Researcher: The target is a cystatin domain-containing protein from Daphnia, possibly just one domain, and the binder is a 65-residue minibinder.

Target: MTGGISDNDEPATAEVQTLVEQVKDQITGKMNGTFEVFEAITFRSQVVAGRNYFVKIHVGNDKCIHARIYKNLQREVSVHSIQEDKTREDPITYF

Starting binder: NNNETEPLPGETEAERMERIRKSKQFIMVDELLDRAEQQGLTGTEEYKMLLKMKERIAAYLEANQ

Where do they meet?

Modeller: The binder's N-terminal loop follows target residues Gly4 to Asp7. Its two helices face target Val47 and Leu73, the basic side chains Arg51, Lys71 and Arg75, and a helix bearing Glu15 and Thr18. Every structure and outcome here is computed, not measured.

Researcher: What does Asp30Arg + Asp34Glu do in the binder's first helix?

Modeller: It is predicted to diminish binding greatly, leaving no reliable pose. Both aspartates originally pair with the target's basic patch. Arginine there probably meets repulsion, though either mutation could be responsible.

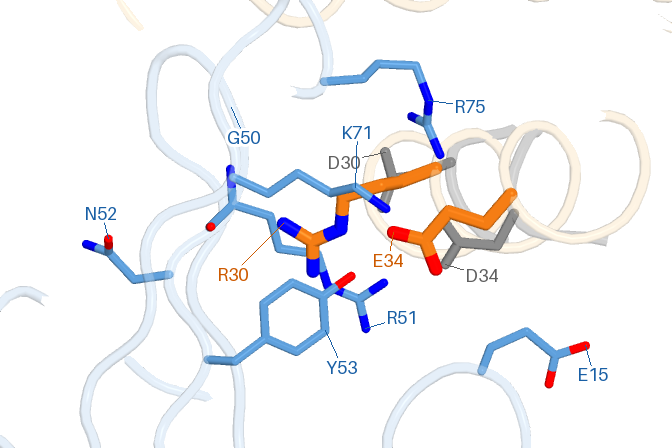
Asp30Arg + Asp34Glu overlaid on the earlier pose, with old side chains gray, new ones orange, and target residues, including Arg51, Lys71 and Arg75, blue. In every panel, a dashed line is a polar contact in that particular model; the description keeps to bonds found in a majority of the models.

Researcher: And Gln38Lys + Gln65His, in the first helix and C-terminal tail?

Modeller: This mutant comes out far behind in the prediction. The glutamines hydrogen-bond to target Thr18 and the Thr2 backbone, respectively. Those bonds may be lost, but the mutant's placement is too uncertain to tell.

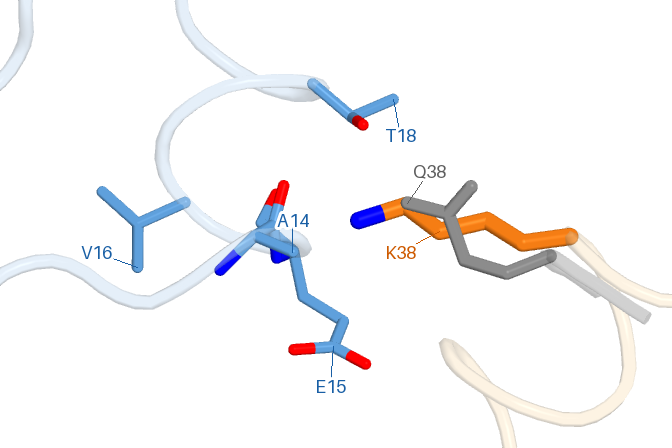
Gln38Lys overlaid on the earlier pose, near target Glu15 and Thr18.

Researcher: What about Ser23Gln, in the first helix?

Modeller: The predicted effect is strongly negative. Serine only grazes target Val47, and the mutant has no dependable pose, so the contacts leave this unexplained.

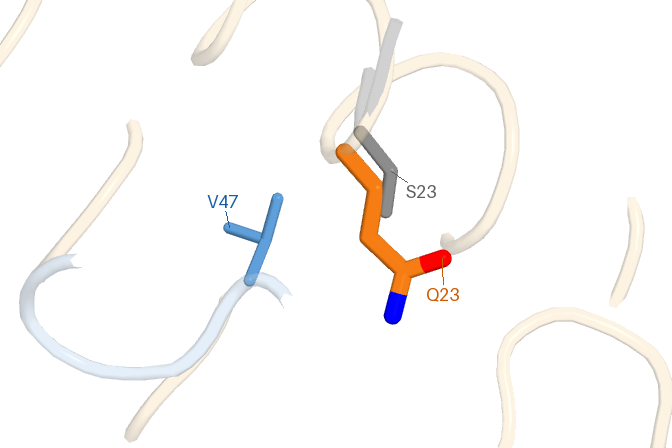
Ser23Gln beside target Val47.

Researcher: How does Gln38Met fare?

Modeller: It is predicted to boost binding and becomes the running best. Methionine gives up the hydrogen bond to target Thr18 but lies against Ala14, Glu15 and Thr18. A flexible, nonpolar chain apparently suits that helix surface.

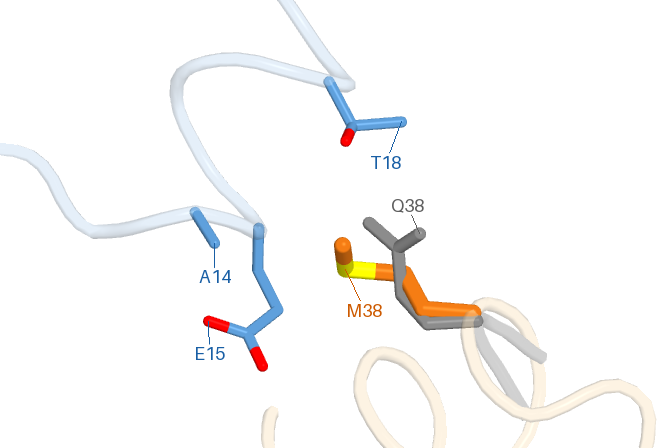
Gln38Met beside target Ala14, Glu15 and Thr18.

Researcher: What if we add Glu4Phe + Leu33Phe + Glu62Lys, spanning the N-terminal loop and both helices?

Modeller: That comes out far behind in the prediction, without a trustworthy pose. Beforehand, Glu4 rests on target Gly4 and Ser6, Leu33 on target Arg75, and Glu62 brushes target Met1. The bulky rings may fit poorly, but no mutation is isolated.

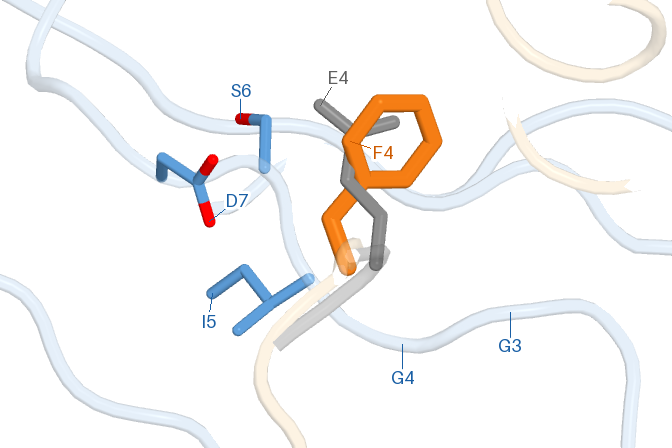
Glu4Phe beside target Gly3 through Asp7.

Researcher: And Thr5Ser + Ser23Gln?

Modeller: Binding is predicted to diminish sharply. Ser5 keeps the loop's hydrogen bond to target Asp7, Gln23 now presses against target Val47, and binder Leu61 leaves target Met1. Given its effect alone, Ser23Gln is the likelier cause, despite its added contact.

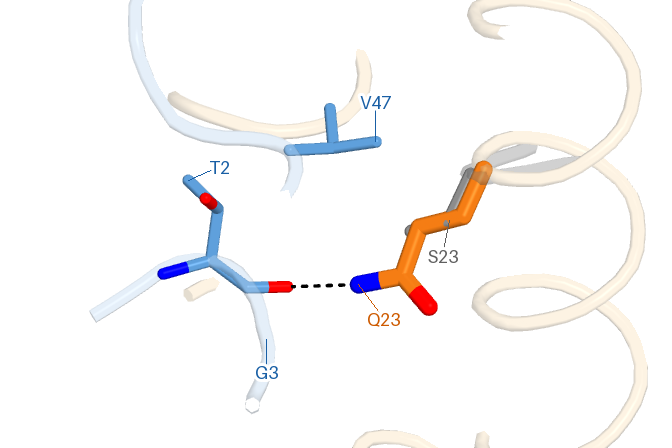
Ser23Gln with target Thr2, Gly3 and Val47.

Researcher: What about Asn2Arg + Glu4Ala + Thr5Ser, all in the N-terminal loop?

Modeller: This mutant comes out ahead in the prediction, and all three mutations join the running best. Positions 2 and 4 keep their backbone hydrogen bonds to target Ile5. Ser5 still bonds to target Asp7, although binder Asn3 no longer does. Removing Glu4's negative charge near that aspartate plausibly helps, but the credit cannot be divided.

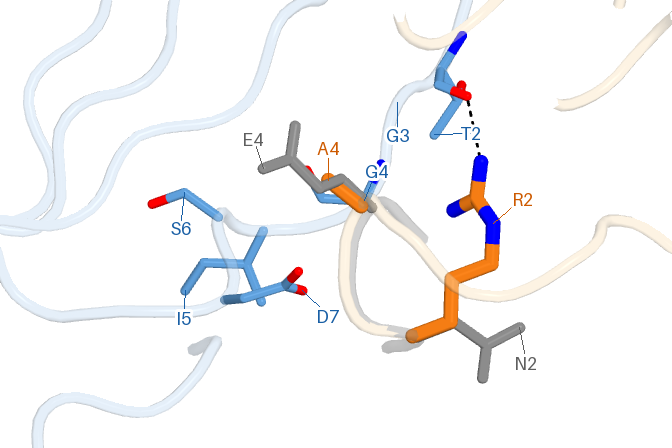
Glu4Ala and Asn2Arg beside target Thr2 through Asp7.

Researcher: From there, Ala4Ile + Ser5Asp + Leu33Asp?

Modeller: The predicted effect is heavily negative, and no clear pose emerges. Asp5 would put an acid where serine bonds to target Asp7. Isoleucine might crowd target Gly4, and Asp33 removes the nonpolar surface against target Arg75. Any of these could contribute.

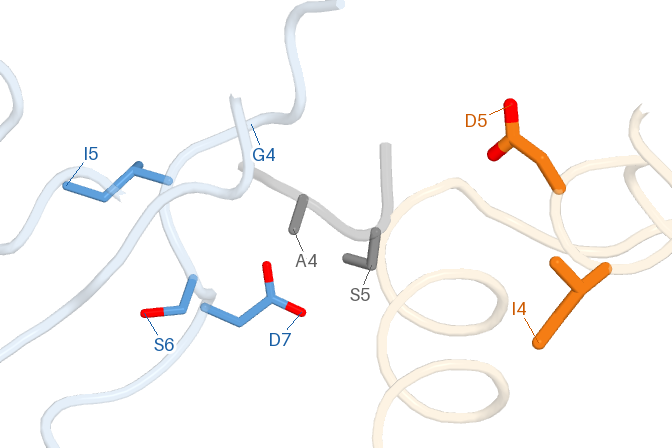
Ala4Ile and Ser5Asp overlaid on the earlier pose, near target Gly4 through Asp7.

Researcher: How about Asp34Glu + Ala58Pro, one in each helix?

Modeller: The pair is predicted to diminish binding severely, with the pose unresolved. Asp34 bridges target Lys71 and Arg75, while Ala58 sits against target Leu73. Proline may disrupt the second helix, and the longer acid may misalign the salt bridges.

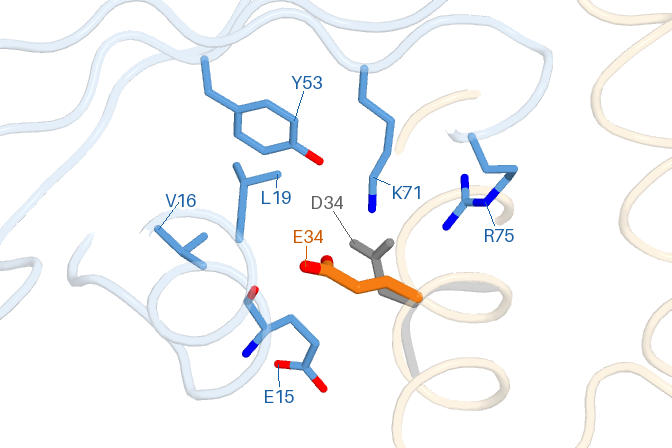
Asp34Glu overlaid on the earlier pose, near target Glu15, Lys71 and Arg75.

Researcher: And Arg35Tyr + Lys54Leu, also one in each helix?

Modeller: The predicted effect is positive, so both enter the running best. Tyr35 hardly reaches target Glu15, with which arginine forms a salt bridge. Leu54 loses lysine's hydrogen bond to the target Leu73 backbone but stays against that residue, and removes a positive charge near target Arg75. That relief may explain the gain, though neither mutation appears alone.

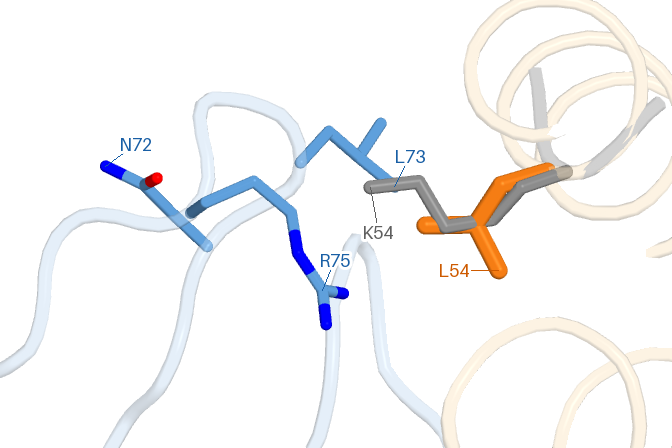
Lys54Leu beside target Asn72, Leu73 and Arg75.

Researcher: What does Glu62Met do in the second helix?

Modeller: Predicted binding is essentially unchanged, and the running best stands. Glutamate skims target Met1, whereas methionine settles against target Thr2. This peripheral contact seems to add little.

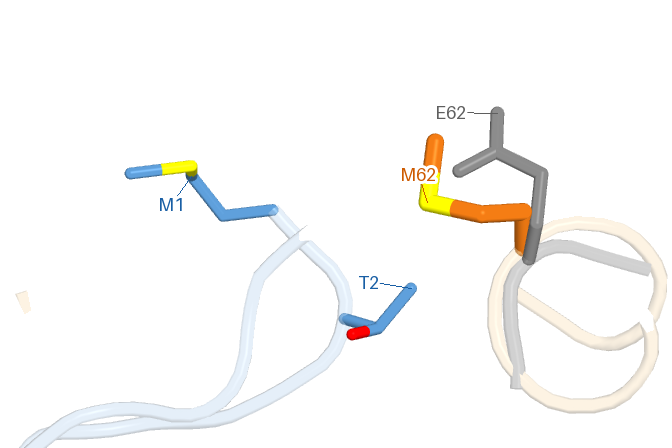
Glu62Met beside target Met1 and Thr2.

Researcher: And Asp30Ser?

Modeller: It comes out about level in the prediction and is not kept. Serine loses the salt bridges to target Arg51 and Arg75 and the hydrogen bond to Tyr53. It retains a backbone bond to target Arg75 and adds another hydrogen bond there, which may compensate.

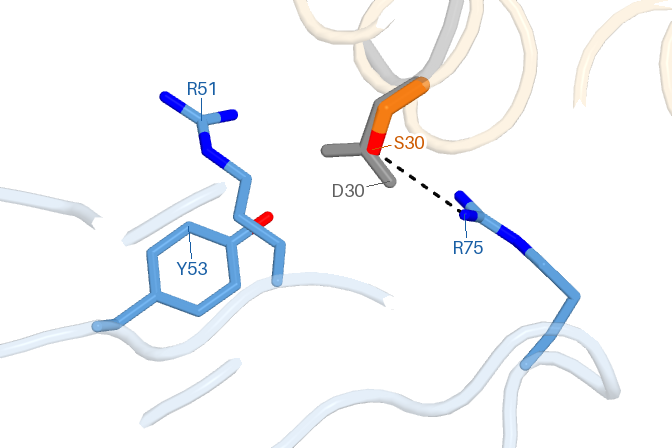
Asp30Ser among target Arg51, Tyr53 and Arg75.

Researcher: Back in the loop, Ser5Phe?

Modeller: That is predicted to diminish binding. Phenylalanine cannot make serine's hydrogen bond to target Asp7 and finds no stable partner. Binder Ala4 also loses its backbone bond to target Ile5, suggesting a loosened loop.

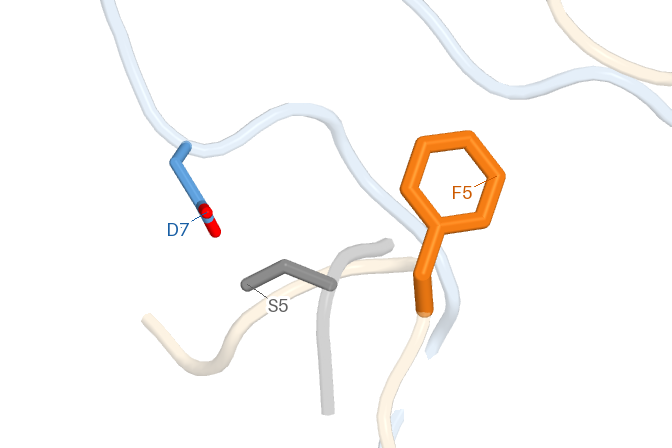
Ser5Phe beside target Asp7.

Researcher: What about Leu33Lys?

Modeller: It falls far behind in the prediction and cannot be placed reliably. Leucine lies along target Arg75, so lysine would probably replace nonpolar packing with charge repulsion.

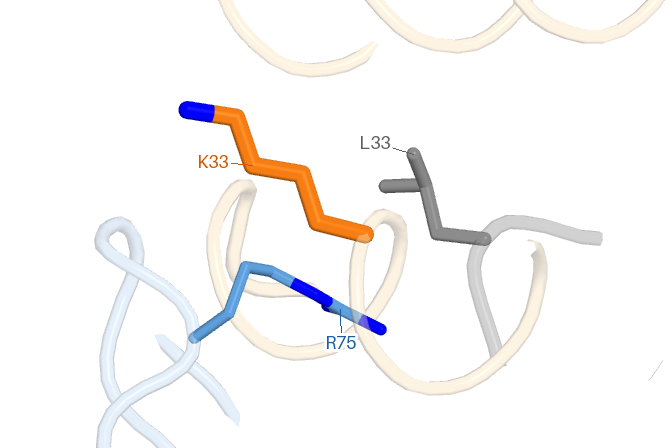
Leu33Lys overlaid on the earlier pose, near target Arg75.

Researcher: How does Glu37Tyr + Met38Tyr + Ala58Ser fare, across both helices?

Modeller: Its predicted effect is negative. Tyr37 touches target Arg75 but forfeits glutamate's salt bridges to Lys71 and Arg75. Tyr38 keeps target Thr18 and hydrogen-bonds to Gln22, but leaves Ala14 and Glu15. Ser58 retains little of alanine's contact with target Leu73. Each loss could matter.

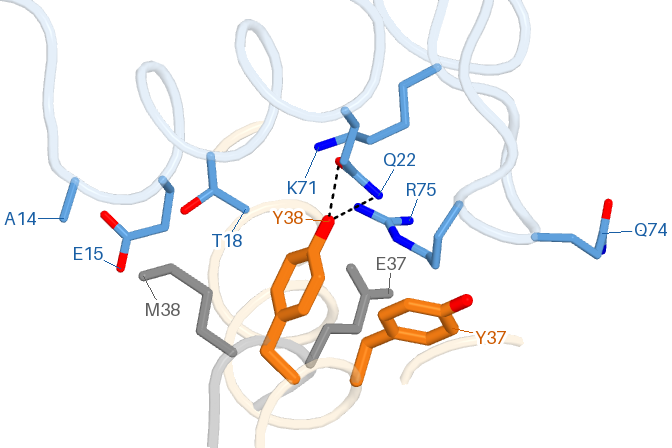
Met38Tyr and Glu37Tyr with target Thr18, Gln22, Lys71 and Arg75.

Researcher: And Asp30Glu?

Modeller: Binding is predicted to diminish greatly. Glutamate still bridges target Arg51 and Arg75 and bonds to Tyr53, but loses the backbone bond to Arg75. It also leans on target Arg51, which loses its salt bridge to binder Glu31. Since serine is tolerated, length seems more important here than charge.

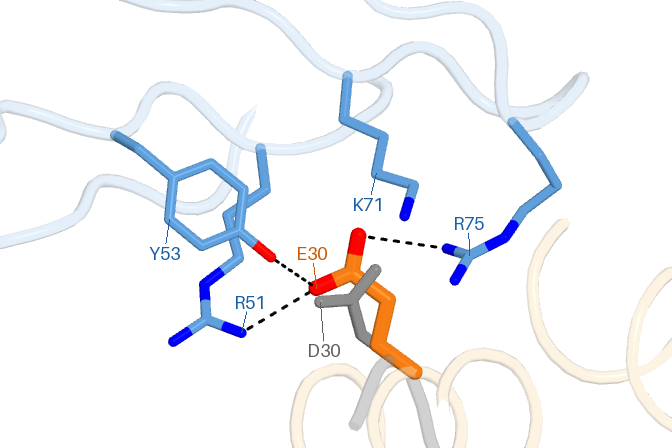
Asp30Glu among target Arg51, Tyr53, Lys71 and Arg75.

Researcher: What about Glu31Asp, next door?

Modeller: The predicted effect is about neutral, so Glu31 stays. The shorter acid still pairs with target Arg51, which probably explains the tolerance. Meanwhile, binder Asp34 gains a hydrogen bond to target Tyr53, and binder Asp30 loses its backbone bond to target Arg75.

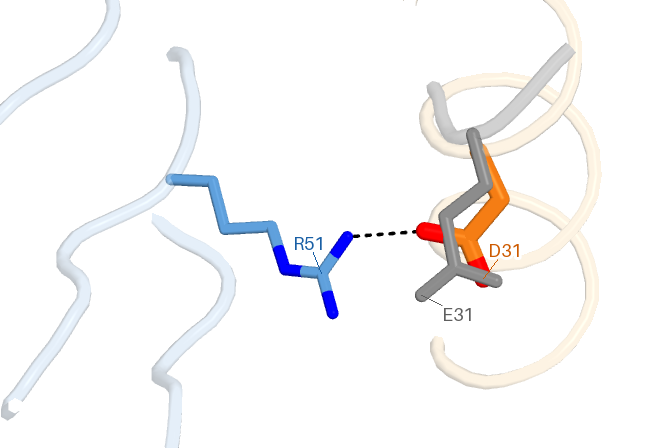
Glu31Asp beside target Arg51.

Researcher: Which design is best overall?

Modeller: The one carrying Asn2Arg + Glu4Ala + Thr5Ser + Arg35Tyr + Gln38Met + Lys54Leu. It comes out far ahead of the start in the prediction, with a confidently modelled interface.

Final binder: NRNASEPLPGETEAERMERIRKSKQFIMVDELLDYAEMQGLTGTEEYKMLLKMLERIAAYLEANQ

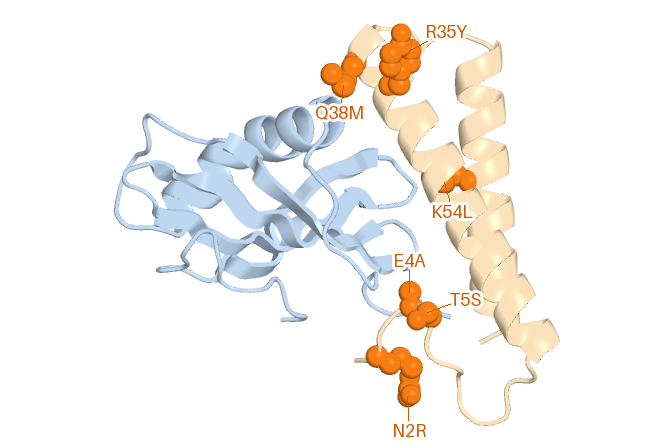
The final complex, with the target pale blue, the binder pale orange, and side chains that differ from the start as orange spheres.

Researcher: So what does this target want from a binder?

Modeller: The predictions favor a first helix with acids at 31, 34 and 37 facing target Arg51, Lys71 and Arg75. Position 31 accepts either acid, while 30 calls for a short side chain, aspartate or serine. Around these they favor nonpolar packing: Leu33 on target Arg75, Met38 on the target helix, and Leu54 and Ala58 on target Leu73. Binder Phe26 and Ile27 cover target Val47, though neither is varied. In the N-terminal loop, they favor backbone pairing with target Ile5, alanine at 4, and a small hydroxyl side chain at 5 for target Asp7.

They disfavor glutamine at 23, glutamate at 30, lysine at 33 and phenylalanine at 5. Arginine at 30, glutamate at 34, bulky residues at 4 and proline at 58 also look risky, although that evidence comes only from combined mutations.